# An antibody Fv against probable cold shock protein A

The starting design was an antibody Fv that sat across the exposed strands and neighbouring loops of its target, probable cold shock protein A. All structures and changes in binding described here came from computation, not measurement.

Target sequence: MPQGTVKWFNAEKGFGFIAPEDGSADVFVHYTEIQGTGFRTLEENQKVEFEIGHSPKGPQATGVRSL

Starting design: VH: QVQLPESGPRLVKPSETLSLTCSVSGEFSGVYLIIDTWIRQHPGKGLEWIGNIDDFLVTEYSPSLKTRLTISIDTSKNQFYLRLNSATAADTAVYYCARVGYGRDPITKELTKQVVWGQGTTVTVSS VL: DIVMTQSPLSLPVTPGEPASISCRSSQSVLLRPGLNFFDWYLQKPGQSPQLLIYLASNRASGVPDRFSGSGSGTYFTLKISRVEAEDVGVYYCMQSLSVPDTFGQGTKVEIK

A model of the two together, with the target as the first chain:
Amino acid sequence: MPQGTVKWFNAEKGFGFIAPEDGSADVFVHYTEIQGTGFRTLEENQKVEFEIGHSPKGPQATGVRSL
Amino acid sequence: QVQLPESGPRLVKPSETLSLTCSVSGEFSGVYLIIDTWIRQHPGKGLEWIGNIDDFLVTEYSPSLKTRLTISIDTSKNQFYLRLNSATAADTAVYYCARVGYGRDPITKELTKQVVWGQGTTVTVSS
Amino acid sequence: DIVMTQSPLSLPVTPGEPASISCRSSQSVLLRPGLNFFDWYLQKPGQSPQLLIYLASNRASGVPDRFSGSGSGTYFTLKISRVEAEDVGVYYCMQSLSVPDTFGQGTKVEIK
């Protein structure tokens, strides 16, 4: 399972980027892909586990959960 | 080139629903997120954000309008819509649609933004 | 709501001379170092607005390099190094960090 660190996340607009721990390119994340209950948000430097999904616009993080 | 003509009735009676369509042609390149937005400009005044819907179908509405406001999208037609219930004279304005795209520069890795506005359509709310 | 306050509200200019517009926000629009959700738009006479500067300092595609943006947090500046006649219109600052998105009241730039 890919792991990474949240580079930044705009909680009001619901999007941001994850820096993968292997040093590969930053991955886009939309808040709808954050696992869990309640308000789905991420914090800068938060450690996460995720999958890389594909869309017509390119790769994005899916199934994002806190470590 | 991205273009966004607005369409809909230009005269709306008080208490009726103001309904507009934005038809989008062309595509942004290099974006990860598209946000489709409505903005209005009252006569002789500045710009007022109304709300938006993104391509994950998440909406945001101006708090002052949210009880009367619905924004929706039809991805198969590449159109998005404004519906403002219970119109009053205070809703008289030029209405713009705009498409916002966020992406990332492949060299600098920094966040990028593209914005294209429609030409605007005047809506008058009057009896 | 984040209130965006522009200065000046009216700016008569002479072609060939520099011009500067400022915008203050009532709250910070900085998400992290180097990332401000803040734009500049120009509405030329009879036209819809167009993006000039995105995220505080980046010129939008097709915008001449005489336009530059700077600032961070709560204070931002748009500069035109050498004003041309085609630069007339109303300039708006805008923040998109916090809902609702908000615009400044506009700065009307015109040839004197």

Binder residues are marked HC (heavy chain) or LC (light chain), and unmarked residues belong to the target. Numbering runs sequentially along each chain, following no antibody scheme.

CDR-H1 lay over Phe15, Phe17 and Phe28, CDR-H2 surrounded His30, and CDR-H3 reached Trp8, Phe15 and Asp26. CDR-L1 gathered around Trp8, while CDR-L3 met the charged loop carrying Glu12 and Lys13. Each step was built on, and compared with, the best design so far, called the reference.

## The aromatic face

Step 1 combined HC p.Tyr32His/p.Phe56Ile with LC p.Leu35Ile/p.Leu97Ile. HC Tyr32 had rested on Phe17 and Phe28, HC Phe56 on Phe28, His30 and Gln60, and LC Leu35 on Trp8, while LC Leu97 grazed Asn10 and Glu12. The predicted effect on binding was strongly negative. The binder could not be placed reliably, so no contacts explained the result and no single edit could be blamed.

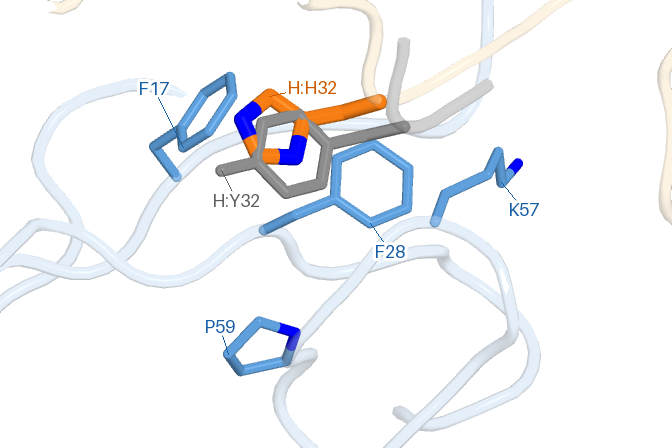
HC p.Tyr32His near Phe17 and Phe28, with the old side chain gray, the new one orange and target residues blue. The close-ups each come from a single predicted structure, whose polar contacts are dashed; the description keeps to bonds found in a majority of the models.

Step 2 joined HC p.Tyr102Asn/p.Leu111Ile to LC p.Ser98Thr/p.Asp101Leu. HC Tyr102 had touched Phe15 and HC Leu111 Trp8, while LC Ser98 skimmed Glu12 and LC Asp101 formed a salt bridge with Lys13. The mutant was expected to bind far less avidly than the reference. Again no dependable structure emerged. Removing a ring or a charge may have mattered, but neither was tested separately.

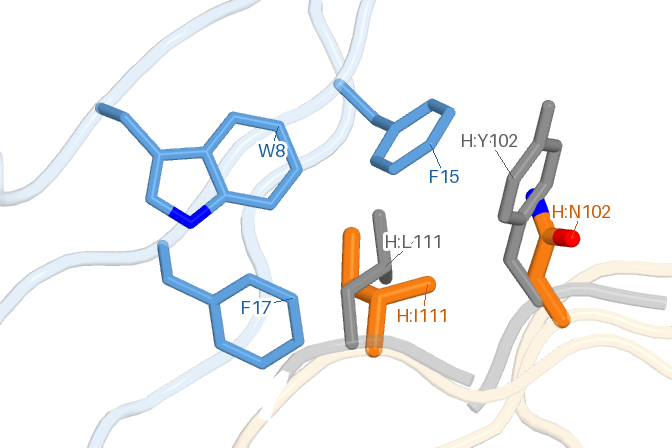
HC p.Tyr102Asn/p.Leu111Ile beside Trp8, Phe15 and Phe17.

Step 3, HC p.Lys109Gly, changed a CDR-H3 residue with no lasting target contact. Versus the reference, it was predicted to bind better, and it was kept. The glycine only brushed Lys7, but HC Arg104 now lay against Phe17 and LC Ser98 hydrogen-bonded to Glu12, although LC Phe37 left Asn10. Glycine's flexibility may have let the loop settle, or removing a positive charge near Lys7 may have helped.

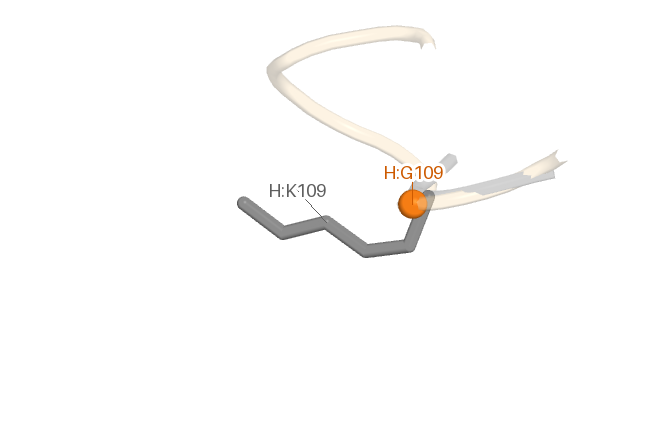
HC p.Lys109Gly, with no target residue near enough to be drawn.

Step 4, HC p.Tyr32Asp, replaced a residue that touched Phe17 and Phe28 and hydrogen-bonded through its backbone to Lys57. When introduced, the edit improved predicted binding, and it joined the reference. Aspartate still touched both rings, and its backbone bond went to Gln60. HC Leu111 also reached Phe17, and HC Arg104 bonded to the Asp26 backbone. A smaller residue plausibly allowed CDR-H3 a closer fit.

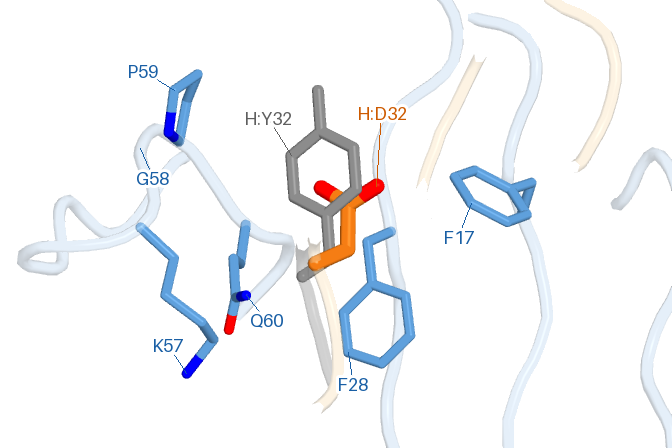
HC p.Tyr32Asp among Phe17, Phe28, Lys57 and Gln60.

## His30 and the charged loop

Step 5, HC p.Phe56Tyr, added a hydroxyl to the ring lying against Phe28 and His30. The modelled binder was neither appreciably tighter nor looser, and the reference stood. Tyrosine preserved the packing and hydrogen-bonded to Gln60, a gain that perhaps only repaid the cost of taking the hydroxyl out of water.

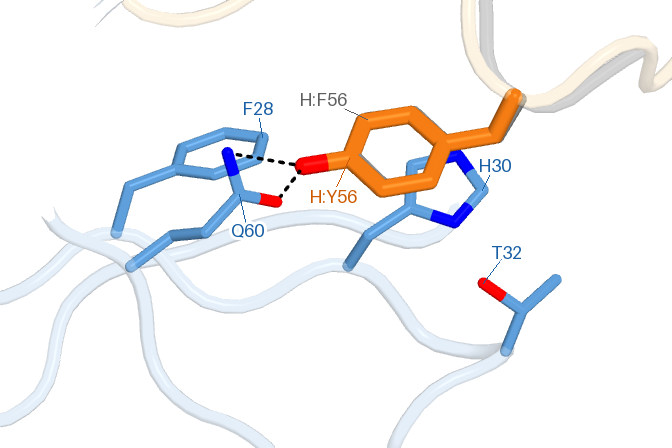
HC p.Phe56Tyr beside Phe28, His30 and Gln60.

Step 6, LC p.Leu97Phe, altered a residue whose backbone hydrogen-bonded to Asn10. Its computed effect on binding was about neutral, and it was set aside. The bond survived, probably because it did not depend on the side chain. New contacts from LC Leu31 to Phe9 and from the LC Ser96 backbone to Lys13 brought no evident benefit.

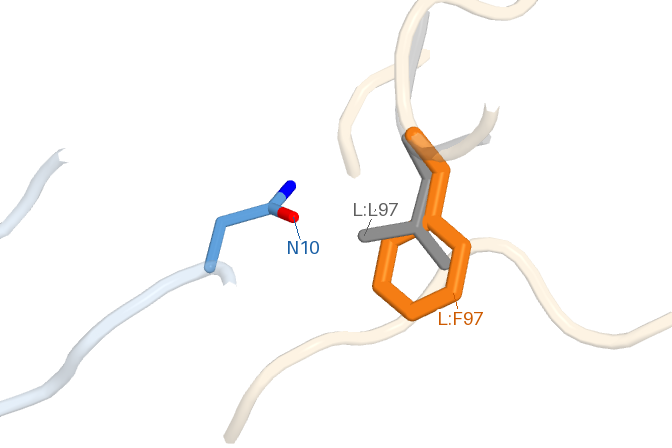
LC p.Leu97Phe next to Asn10.

Step 7, LC p.Val99Ala, trimmed a residue that leaned on Lys13 and bonded through its backbone to Glu12. The mutant was expected to bind much as the reference did and was not adopted. Alanine scarcely reached either partner, but new packing of HC Glu60 against Lys13 and HC Arg104 against Asp26 may have compensated.

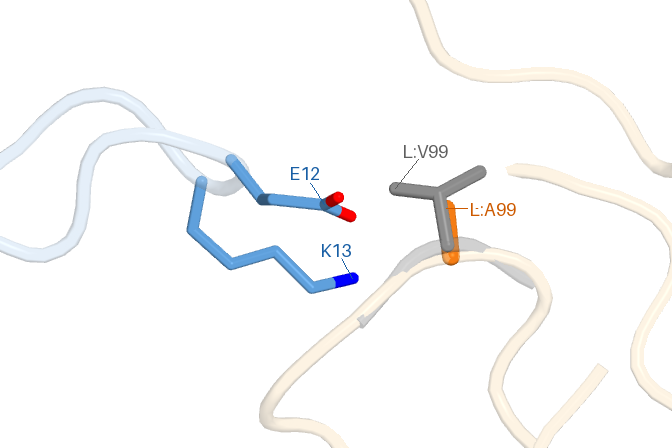
LC p.Val99Ala beside Glu12 and Lys13.

Step 8 combined HC p.Phe56Tyr/p.Glu60Asp with LC p.Arg32Gly/p.Phe37Tyr. HC Phe56 had touched Phe28 and His30, and HC Glu60 had paired with Lys13. LC Arg32 had covered Trp8 and paired with Glu44, while LC Phe37 met Trp8 and Phe15. Versus the reference, predicted binding was far worse. Both salt bridges disappeared, LC Tyr37 missed Phe15, and HC Asp32 lost its bond to Gln60, although HC Tyr56 made one. Since HC p.Phe56Tyr alone had been neutral, the harm probably involved the other edits.

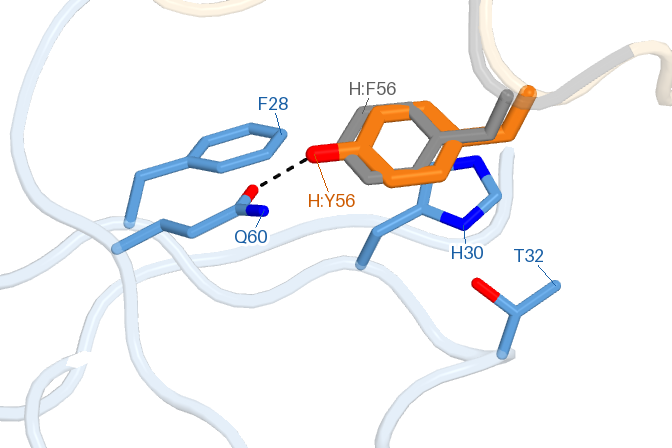
HC p.Phe56Tyr in step 8, with Phe28, His30 and Gln60.

Step 9, LC p.Val99Arg, returned to the valine that met Glu12 and Lys13. Introducing arginine impaired modelled binding. The backbone bond to Glu12 remained, but packing against Lys13 went, as did the HC Glu60 salt bridge and the LC Ser98 bond to Glu12. A long, positive side chain probably suited the surroundings of Lys13 less well than a small, neutral one.

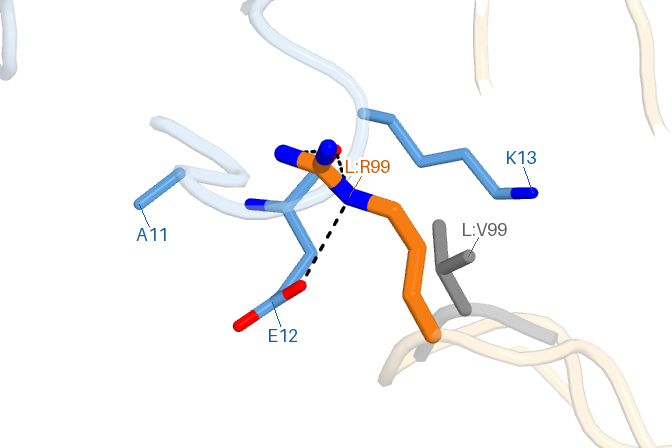
LC p.Val99Arg near Ala11, Glu12 and Lys13.

## Packing around Trp8 and Phe28

Step 10, HC p.Leu111Pro, replaced the leucine spanning Trp8 and Phe17. By prediction, it made the Fv a looser binder than the reference. Proline held only Trp8, and HC Asp32 lost its backbone bond to Gln60, though LC Leu31 gained Phe9. The short, rigid residue apparently could not bridge the two rings.

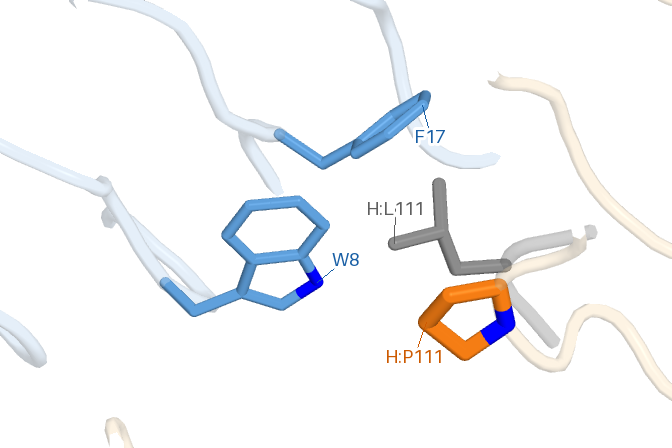
HC p.Leu111Pro with Trp8 and Phe17.

Step 11, HC p.Phe56Met, exchanged the ring against Phe28 and His30 for a flexible chain. The predicted effect on binding was negative. Methionine retained His30 but lost Phe28. Because tyrosine had been tolerated, this position seemed to need the flat surface of an aromatic ring.

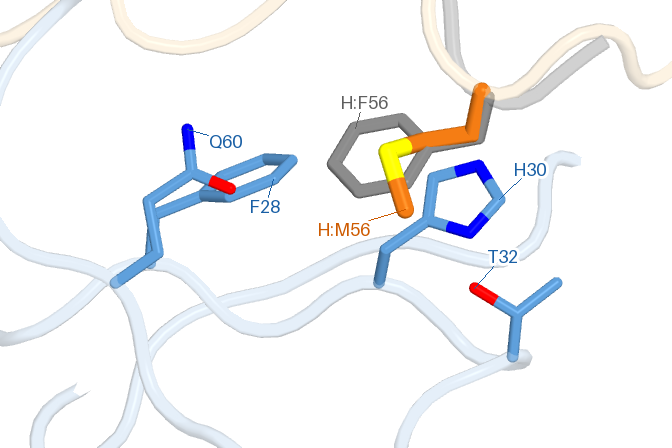
HC p.Phe56Met near Phe28 and His30.

Step 12, LC p.Leu31Tyr, enlarged a residue lying against Trp8 and Asn10. The mutant was expected to bind less avidly than the reference. Tyrosine kept both contacts and hydrogen-bonded to the backbones of Phe9 and Asn10. Despite further gains at Phe15 and Lys13, HC Asp32 left Phe17, HC Val58 left His30, and the HC Glu60 salt bridge broke. The extra bulk may have shifted the whole Fv.

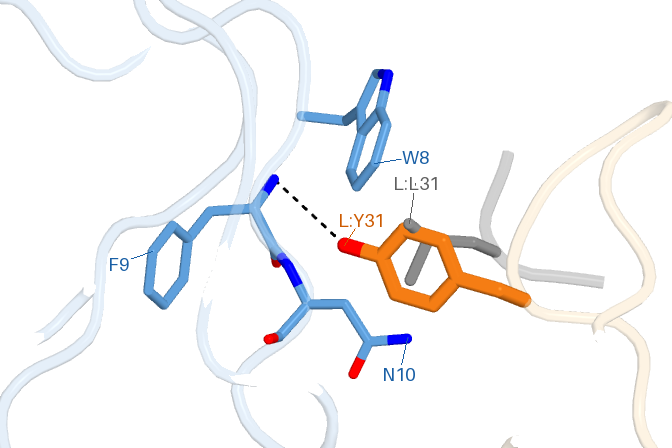
LC p.Leu31Tyr beside Trp8, Phe9 and Asn10.

## CDR-H2 and the light-chain loops

Step 13 joined HC p.Phe56Tyr/p.Glu60Leu to LC p.Leu31Ile/p.Ser98Asp. HC Phe56 had touched Phe28 and His30, HC Glu60 had paired with Lys13, LC Leu31 had met Trp8 and Asn10, and LC Ser98 had bonded to Glu12. Versus the reference, which stayed in place, the variant was computed to bind about equally well. HC Tyr56 bonded to Gln60, HC Leu60 lay against Lys13, and LC Ile31 preserved the packing. LC Asp98 brought a like charge beside Glu12, and LC Val99 lost its bond there. New backbone bonds to Lys13 and Lys57 may have helped offset the losses.

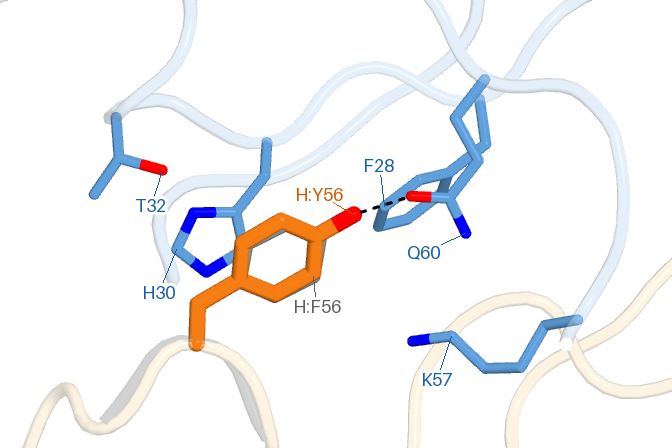
HC p.Phe56Tyr in step 13, with Phe28, His30, Lys57 and Gln60.

Step 14 combined HC p.Phe56Tyr with LC p.Leu97Phe/p.Val99Ala/p.Pro100Thr. HC Phe56 had met Phe28 and His30, LC Leu97 Asn10, and LC Val99 Glu12 and Lys13, while LC Pro100 had no regular partner. Introduced together, the edits improved predicted binding, and all were carried forward. HC Tyr56 added packing and a hydrogen bond at Gln60, and LC Leu31 reached Phe9. The backbones of LC Phe97, LC Ser98 and LC Ala99 bonded to Asn10, Lys13 and Glu12, respectively. Lost were the HC Glu60 salt bridge, the HC Val58 contact with His30 and the LC Ser98 bond to Glu12.

LC Thr100 made no stable contact, and the other three edits had each been neutral alone. Removing proline may have relaxed CDR-L3, but that edit was never isolated, so the credit belonged to the combination.

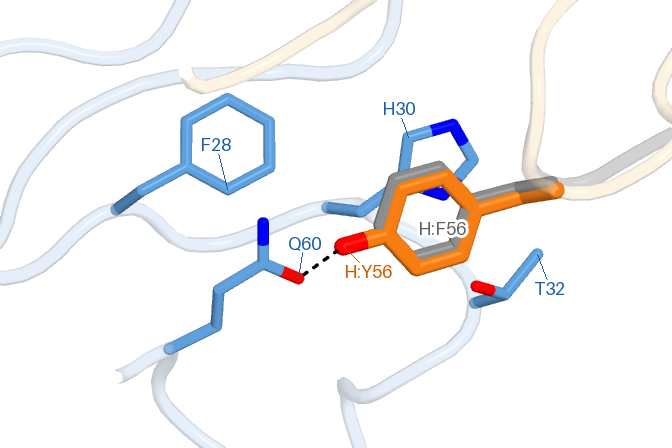
HC p.Phe56Tyr in step 14, with Phe28, His30 and Gln60.

Step 15, HC p.Asp54Gln, lengthened and neutralized a residue hydrogen-bonded to His30. The prediction was a much looser binder than the reference. Glutamine still bonded to His30 and also reached the Lys13 backbone, so the contacts did not explain the drop. Aspartate's charge or compactness may have mattered.

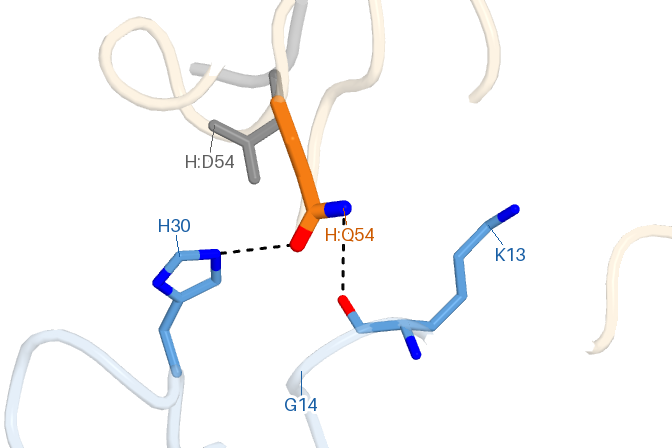
HC p.Asp54Gln near Lys13, Gly14 and His30.

Step 16, LC p.Leu31Ile, reshaped the side chain touching Trp8, Phe9 and Asn10. Its predicted effect on binding was roughly neutral, and it was not retained. Isoleucine kept Trp8 and Asn10 but lost Phe9. LC Phe97 met Glu12, LC Ala99 lost its bond there, and LC Arg32 approached the like-charged Lys7. Similar size probably preserved the packing that mattered.

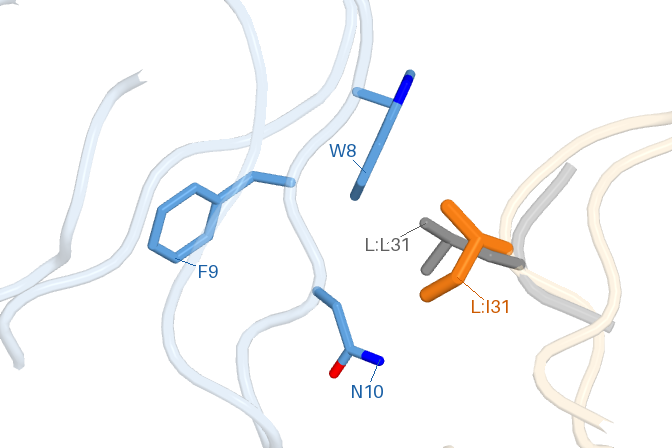
LC p.Leu31Ile beside Trp8, Phe9 and Asn10.

## The interface as a whole

The best design came from step 14 and was predicted to bind far better than the start. It carried HC p.Tyr32Asp/p.Phe56Tyr/p.Lys109Gly and LC p.Leu97Phe/p.Val99Ala/p.Pro100Thr.

Final design: VH: QVQLPESGPRLVKPSETLSLTCSVSGEFSGVDLIIDTWIRQHPGKGLEWIGNIDDYLVTEYSPSLKTRLTISIDTSKNQFYLRLNSATAADTAVYYCARVGYGRDPITGELTKQVVWGQGTTVTVSS VL: DIVMTQSPLSLPVTPGEPASISCRSSQSVLLRPGLNFFDWYLQKPGQSPQLLIYLASNRASGVPDRFSGSGSGTYFTLKISRVEAEDVGVYYCMQSFSATDTFGQGTKVEIK

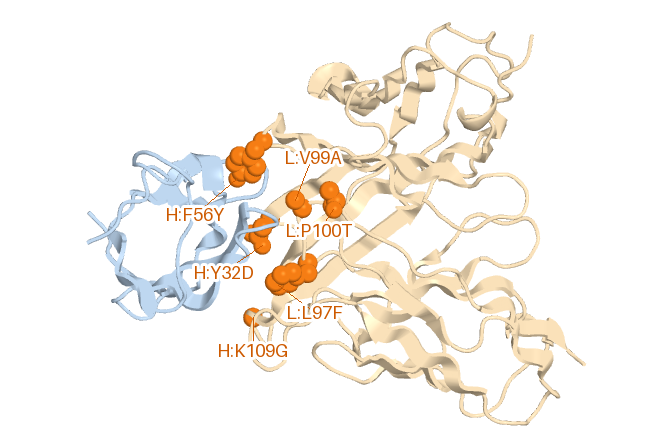
The final complex, with the target pale blue, the binder pale orange and side chains that differ from the start as orange spheres.

The predictions favored covering the target's exposed rings with well-sized side chains: an aromatic at HC 56 against Phe28 and His30, leucine at HC 111 across Trp8 and Phe17, and leucine or isoleucine at LC 31. They preferred aspartate at HC 32 and HC 54, glycine at HC 109, and a small, neutral residue at LC 99, where CDR-L3 held the charged loop largely through its backbone. HC Tyr102, LC Arg32, LC Leu35, LC Phe37 and LC Asp101 also carried the interface, but were changed only in groups, all of which fared badly.

The predictions argued against bulk at LC 31, arginine at LC 99, proline at HC 111, glutamine at HC 54 and loss of the ring at HC 56. An added hydrogen bond did not by itself ensure better predicted binding.